# Editing a nanobody against a bacterial MGMT family protein

The target, a bacterial MGMT family protein: MSKLEKKGPAADKGRVVGPGFNKRVYALVQKIPRGSVATYGDIAAALGEAKVARHVGWALAALQKAADNELYNGESVPWHRVVNARGTISVGGNPLRPPEQALRLREEGVEVSAQNKLQLDKYRLRNIST

The starting nanobody, numbered sequentially along its chain: QVQLQESGGGLVQPGGSLRLSCAASGSLSITIETGWYRQAPGKQREPVAISARSGEANYAEPVKGRFTISRDNAQNKVYLQMNSLKPEDTAVYYCWLLYARATRRSWGQGTQVTVSS

The predicted pose of the binder on its target:
């Protein structure tokens, strides 16, 4: 088994984010079981680069525009199970996304406060891998 | 188990108005939240409006200023007033509610809205 060439550290972050990145995010997020959460950083780290947490967020936001017949869409990918590092539901451009996320989490038995905060230490998935 | 039934859909010209009604078999006074979703052909279901028990409402950007969600707790009904309708509003509209003690939202069967000349 040979070692394939490796890019230098931080030489080209575009390769982690390149083609197929969103699909890899979706496949990982699908592994989060009902009633558990992960942070954007957890997903990014599992993909091999913790510094791309914002790109994970953009990938999950893109699910809003997926067609209903796409393999990955807002129904097939449990995007609601991903929160920020503070255990808070992130605010984006769609004002209905945060309350929908809270509704879905509560339906799974996750306690979410009126301030859209949950206890990460109670619900955070301990292991996530490709 | 709450049963929900939407009504008030139909065919309407662009610029027209419709008022959707959602009748609940149980009391609205013990619900936490209620709202409306819609699904156009080939698209995912998307939220349209969400109303908290307090009466605070949030709307999807494409409908903000045109649609209004409201409740009548005495009649156990939720409404969606839809003004200045556009062809892009063509969809099946579903109401939902969450009972205070329920783990899952109750959903209606949907009512078709078609905006076409």
């Amino acid at each position: 088994m040979s070692k394939l060439e490796k890019k230098g550290p931080a030489a080209d972050k575009g390769r982690v984010v390149g083609p197929g990145f969103n699909k890899r995010v979706y496949a990982l997020v699908q592994k989060i079981p009902r009633g558990s959460v992960a942070t954007y950083g957890d997903i990014a780290a599992a993909l091999g680069e913790a510094k791309v947490a914002r790109h994970v967020g953009w990938a999950l936001a893109a699910l809003q525009k997926a067609a209903d017949n796409e393999l990955y869409n807002g129904e097939s990918v449990p995007w609601h199970r991903v929160v920020n590092a503070r255990g808070t539901i992130s605010v984006g451009g769609n004002p209905l996304r945060p309350p929908e996320q809270a509704l879905r989490l509560r339906e799974e038995g996750v306690e979410v406060s009126a301030q859209n905060k949950l206890q990460l230490d109670k619900y955070r998935l301990r292991n996530i891998s490709t | 188990q709450v049963q929900l039934q939407e009504s008030g859909g139909g065919l309407v010209q662009p610029g027209g108005s419709l008022r959707l009604s959602c009748a609940a078999s149980g009391s609205l006074s013990i619900t936490i939240e209620t709202g409306w979703y819609r699904q156009a052909p080939g698209k995912q279901r998307e939220p349209v409006a969400i109303s908290a028990r307090s009466g605070e409402a949030n709307y999807a950007e494409p409908v903000k200023g045109r649609f209004t969600i409201s409740r009548d707790n005495a009649q156990n009904k939720v409404y969606l007033q839809m003004n200045s309708l556009k062809p892009e509003d063509t969809a099946v509209y579903y109401c939902w509610l969450l009972y205070a003690r329920a783990t899952r939202r109750s959903w209606g069967q949907g009512t078709q809205v078609t905006v076409s000349s």

All structures and binding outcomes here come from computed predictions, not measurements.

## Design 1: L28→I + T34→N

Binder L28 and T34 lie in CDR1, and neither touches the target steadily. For this binder, L28→I + T34→N is predicted to help binding, making this the best design so far. The new residues make no steady contact either, and binder R53 now approaches the like-charged target R106, so the contacts do not explain the gain.

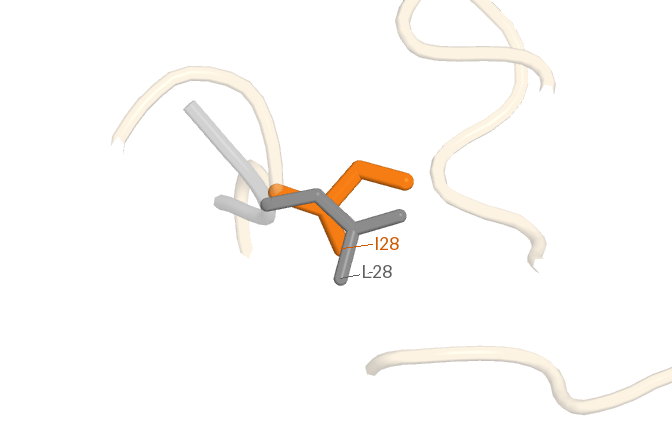
L28→I, with no target residue close enough to draw; close-ups show old side chains gray, new ones orange and target residues blue. Only one of the repeated predictions is pictured each time, with dashes for its possible hydrogen bonds; the description keeps to bonds found in a majority of the models.

## Design 2: Y59→A + R105→K

Binder Y59, in CDR2, grazes target P95 and L96. Binder R105, in CDR3, forms salt bridges with target E100 and E107, rests against L103 and makes a backbone hydrogen bond to E107, despite the like-charged target R104 nearby.

The predicted outcome is a large loss of binding, and both edits are dropped. No reliable pose emerges. Lysine keeps the charge but lacks arginine's broad guanidinium group, so it may fail to span both glutamates, though Y59→A could also contribute.

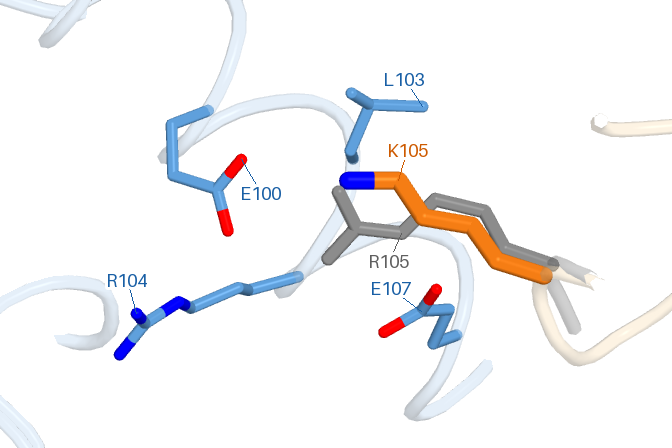
R105→K beside target E100, L103, R104 and E107.

## Design 3: E33→S + T103→V + R105→E

Binder E33 forms a salt bridge with target R106, binder T103 brushes target R106 and E107, and binder R105 bridges the two glutamates. These edits yield a far looser binder in the prediction and are discarded. The model cannot place the nanobody confidently. Plausibly the new glutamate repels target E100 and E107, while serine gives up another ion pair.

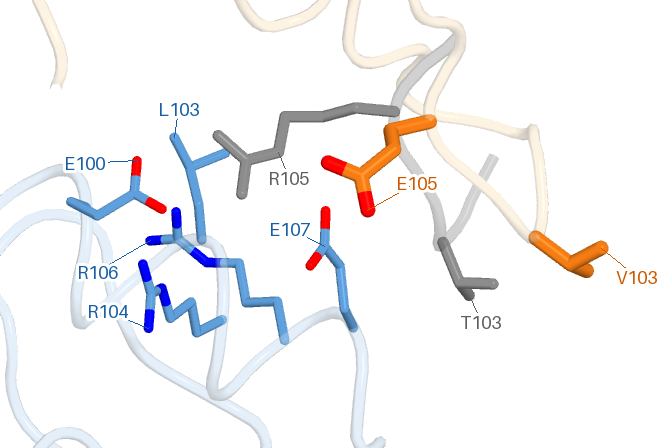
R105→E and T103→V near target E100, L103, R104, R106 and E107.

## Design 4: R104→S + R105→T

Binder R104 sits near the like-charged target R34, and binder R105 holds its salt bridges. Computationally, this pair appears to compromise binding severely and is not kept.

Binder T105 retains only the contact with target L103, and S104 skims target R106. The pose shifts, breaking framework hydrogen bonds from binder G42 to target D68 and from binder Q44 to target L63 and Q64. Losing the salt bridges probably outweighs any relief from repulsion.

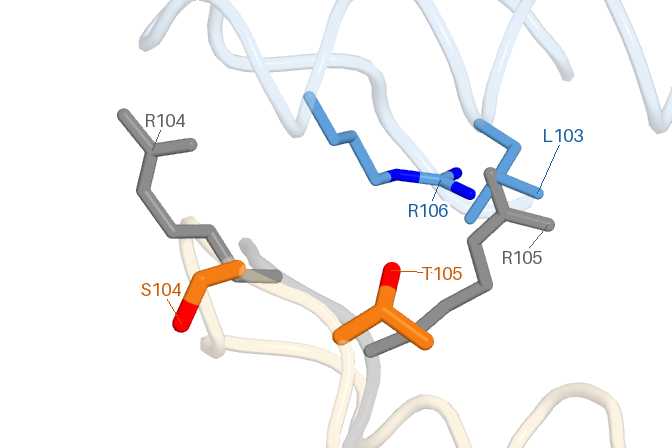
R105→T and R104→S with target L103 and R106.

## Design 5: I32→L + I50→F

Binder I32 has no steady target contact, while I50, in CDR2, lies against target L96 and P99. The edits are predicted to help binding, and this becomes the best design so far.

Binder L32 stays clear of the target, F50 rests on target P99, and binder N58 now meets target P95, although binder R105 loses its backbone hydrogen bond. An aromatic ring suits a proline surface, but neither edit can be credited alone.

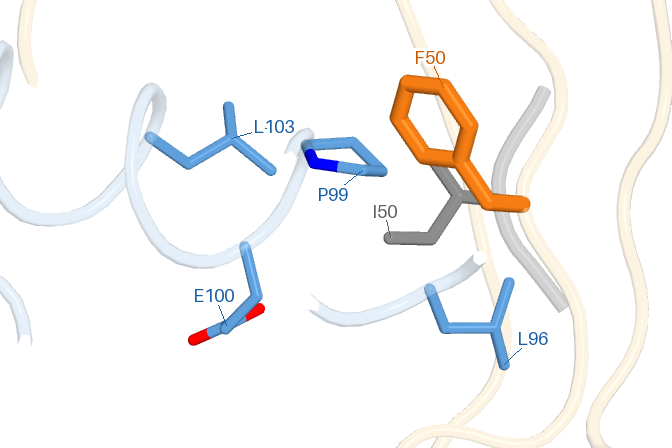
I50→F among target L96, P99, E100 and L103.

## Design 6: E33→D + Y59→I + R105→V

Binder E33 now only grazes target L103 and R106, binder Y59 brushes target P95 and L96, and binder R105 pairs with both glutamates. The computed outcome is a large loss of binding, so the best design so far stands.

Binder D33 loses contact, I59 skims target L96, and V105 keeps only target L103. The pose moves and sheds the same framework hydrogen bonds as in design 4. Hydrophobic contact at position 105 seems unable to replace the salt bridges.

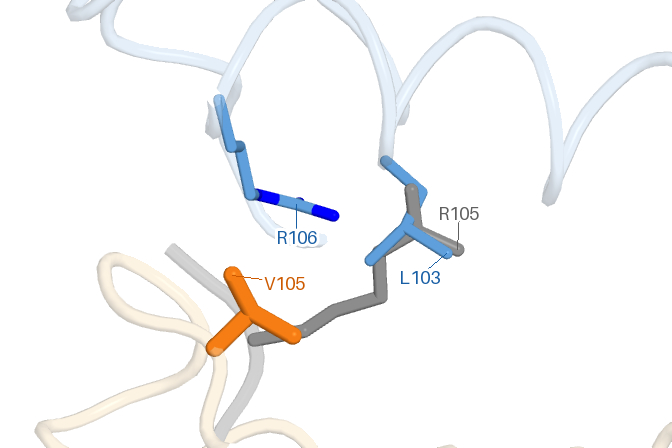
R105→V with target L103 and R106.

## Design 7: E33→D + W96→Q + R104→P

Binder W96, in CDR3, presses against target L103. Binder E33 lightly touches target L103 and R106, and binder R104 lies near target R34. The edits yield a much looser modelled binder and are set aside.

Binder Q96 makes no steady contact, while D33 and P104 touch only faintly. Binder L98 and F50 pick up contacts, and N58 loses one. Removing tryptophan's broad face from target L103 is a likely cost, though proline could also distort CDR3.

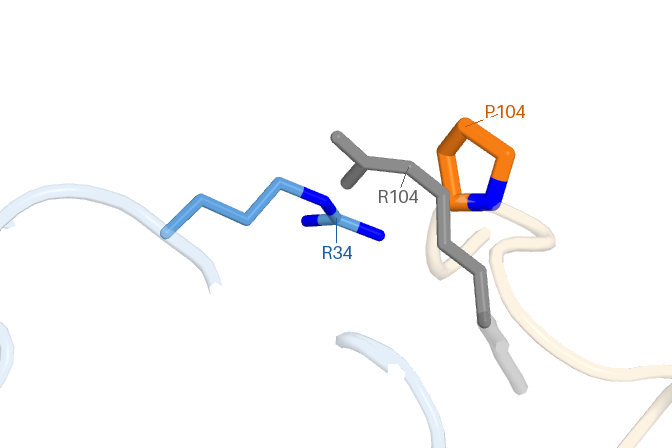
R104→P near target R34.

## Design 8: F50→I + R53→S

Binder F50 rests on target P99, and binder R53 has no steady contact. In the prediction, the pair appears to compromise binding, and it is dropped.

Binder I50 again covers target L96 and P99, and S53 stays out of contact. Binder R105 regains its backbone hydrogen bond, but N58 leaves target P95. This reverses the contact changes of design 5, suggesting that phenylalanine helps in this setting, although R53→S may share responsibility.

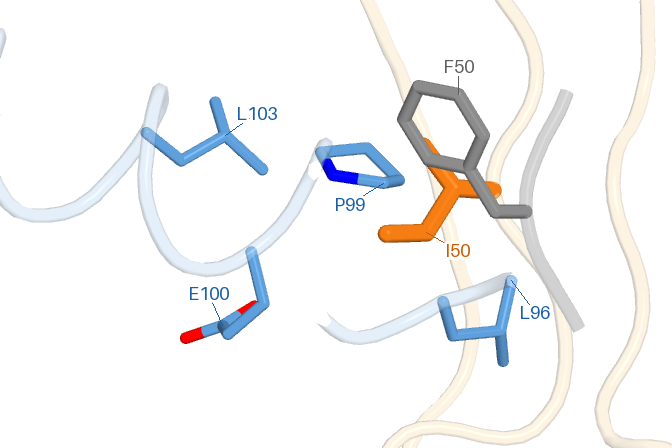
F50→I among target L96, P99, E100 and L103.

## Design 9: E33→F + T103→Y

Both old binder residues sit at the rim, E33 grazing target L103 and R106, and T103 grazing target R106 and E107. The edits are predicted to hinder binding greatly and are not carried forward. No dependable pose is found. Two large rings may crowd this charged edge, but there are no contacts to confirm that.

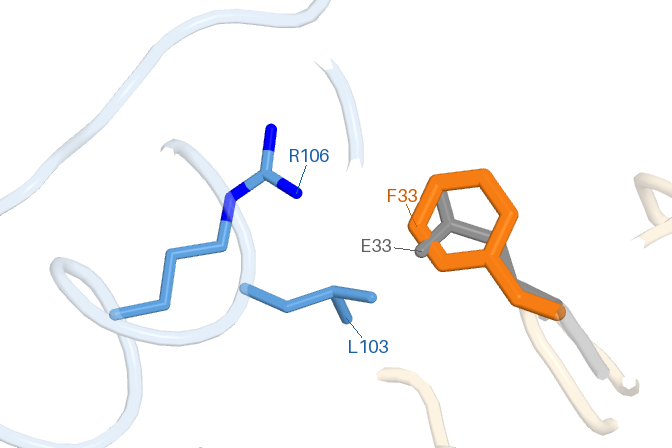
E33→F beside target L103 and R106.

## Design 10: F50→G + Y59→W + R104→S

Binder F50 covers target P99, binder Y59 brushes target P95 and L96, and binder R104 is near target R34. The expected outcome is a large loss of binding, leaving the best design so far unchanged.

All three new residues make only glancing contacts, though binder N58 reaches target L96. Glycine has no side chain to cover target P99, which probably leaves a gap over this hydrophobic patch.

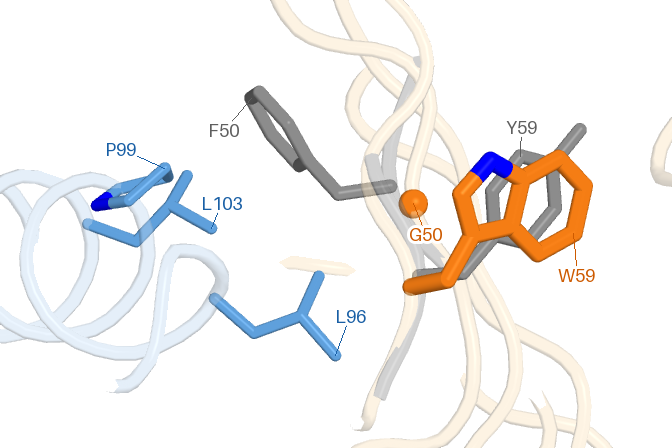
F50→G and Y59→W near target L96, P99 and L103.

## Design 11: F50→I + A52→L + N58→P

In CDR2, binder F50 touches target P99, A52 has no steady contact, and N58 lies against target P95. These edits yield a tighter predicted binder, which becomes the best design so far.

Binder I50 covers target L96 and P99, L52 adds contact with P99, and P58 meets P95 and L96. Binder R105 recovers its backbone hydrogen bond. Since F50→I was also part of design 8, the gain likely comes from leucine and proline extending the nonpolar surface, though their shares cannot be separated.

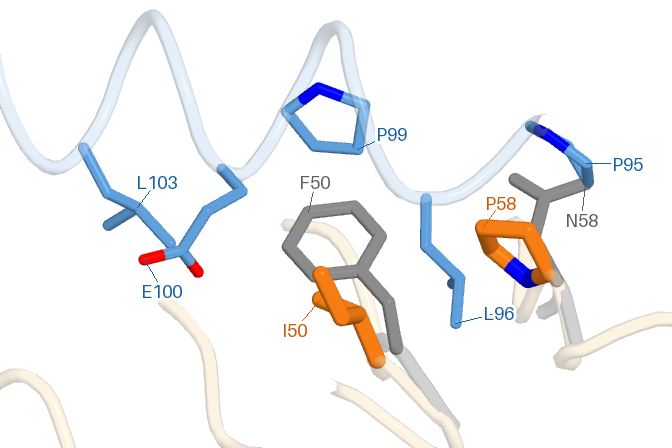
F50→I and N58→P with target P95, L96, P99, E100 and L103.

## Design 12: I50→Y + P58→L + R104→K

Binder I50 and P58 together cover target P95, L96 and P99, while binder R104 now skims target E107. By the prediction, the edits appear neutral, and they are not adopted.

Binder Y50 reaches target L96, P99, E100 and L103 and hydrogen-bonds to E100. Binder L58 keeps target L96 but loses P95, and K104 touches target E107 while nearing the like-charged R34. Gains and costs may cancel.

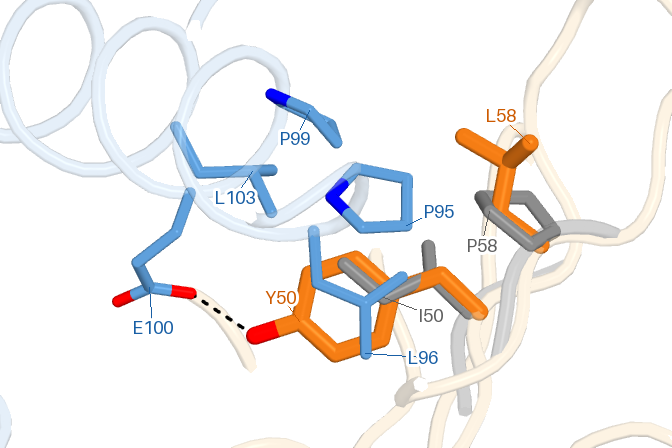
I50→Y and P58→L with target P95, L96, P99, E100 and L103.

## Design 13: Y59→M + R104→N

Binder Y59 grazes target P95 and L96, and binder R104 grazes target E107. The pair is predicted to be binding-neutral, so the best design so far stays. Methionine and asparagine make the same faint contacts, suggesting that neither position carries much of the interface.

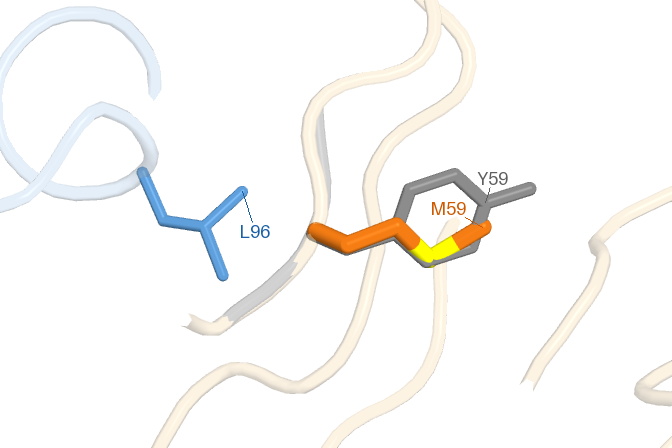
Y59→M near target L96.

## Design 14: P58→V + T103→V

Binder P58 sits against target P95 and L96, and binder T103 brushes target R106 and E107. The computed outcome is no real change in binding, and the edits are left behind.

Binder V58 keeps both contacts and V103 settles against target E107, while binder R105 loses its backbone hydrogen bond. A compact nonpolar side chain seems sufficient at position 58.

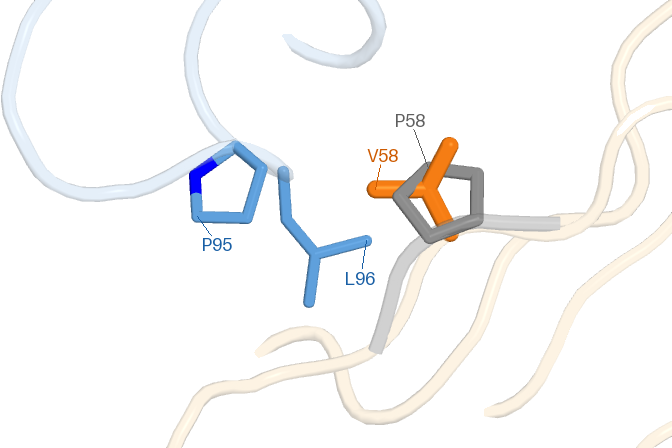
P58→V against target P95 and L96.

## Design 15: Y59→F + R105→W

Binder Y59 lightly touches target P95 and L96, and binder R105 bridges target E100 and E107. These edits yield a far looser binder in the model and are discarded.

Binder F59 skims target L96, and W105 lies on target L103 and E107 without salt bridges. The pose shifts: binder R45 pairs with target E107, but binder Y37, G42 and Q44 lose hydrogen bonds. With methionine tolerated at 59, losing the arginine is the likelier cause.

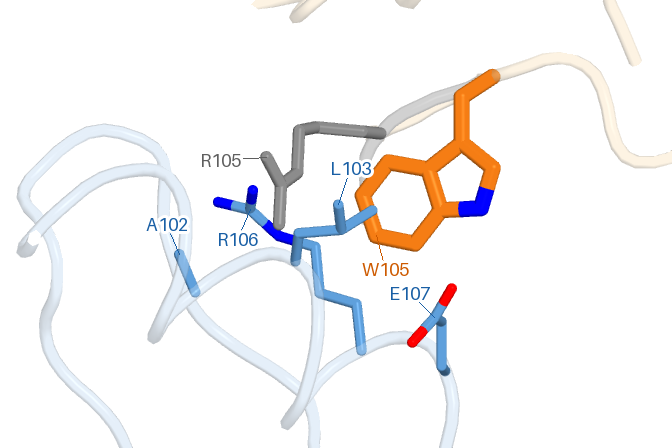
R105→W with target A102, L103, R106 and E107.

## Design 16: Y59→P + T103→A

Binder Y59 grazes target P95 and L96, and binder T103 grazes target R106 and E107. The pair appears neutral in the prediction and is not kept.

Both new residues make only faint contact. Binder P58 loses target L96 as binder A60 takes it up, and binder I50 and R105 gain a little packing. These small rearrangements plausibly balance out.

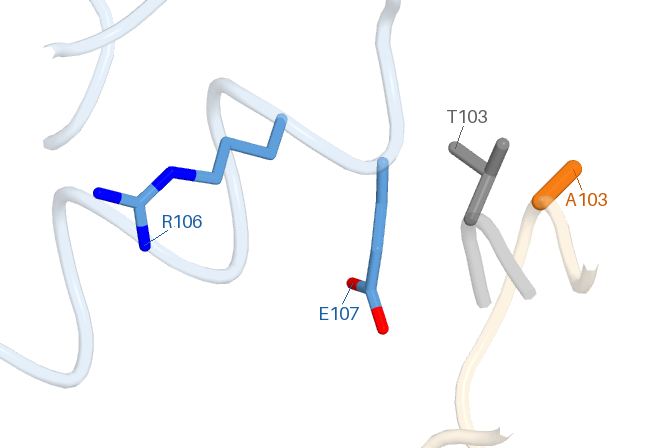
T103→A near target R106 and E107.

## What this target wants from a binder

Design 11 is the best overall, predicted to bind far better than the start and with a confidently modelled interface. It carries L28→I + I32→L + T34→N + A52→L + N58→P, with position 50 back to isoleucine.

Its sequence: QVQLQESGGGLVQPGGSLRLSCAASGSISITLENGWYRQAPGKQREPVAISLRSGEAPYAEPVKGRFTISRDNAQNKVYLQMNSLKPEDTAVYYCWLLYARATRRSWGQGTQVTVSS

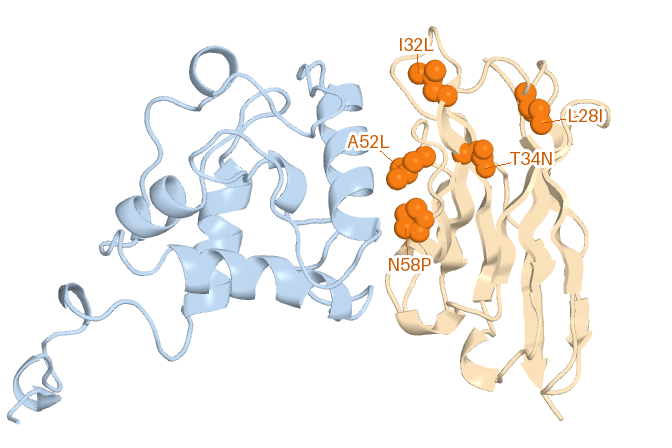
The final complex, with the target pale blue, the binder pale orange and side chains that differ from the start as orange spheres.

The predictions favor arginine at binder position 105, bridging target E100 and E107, with binder W96 against target L103. Every design replacing either fares far worse, though always alongside other edits.

They also favor nonpolar CDR2 side chains over target P95, L96 and P99: isoleucine or an aromatic at 50, leucine at 52, and proline or valine at 58.

The framework contacts, never edited directly, look worth preserving. Binder Y37 hydrogen-bonds to target E100 and R104, G42 to the backbone of target D68, and Q44 to the backbone of target L63, Q64, A66 and G74. Binder R45 pairs with target E75, and binder P47 rests on target L96.

Binder positions 59, 103 and 104 accept several substitutions. The predictions argue against glycine at 50 and against aromatics at 33 and 103 together. They also suggest caution with binder E33, since every design that changes it has much weaker predicted binding.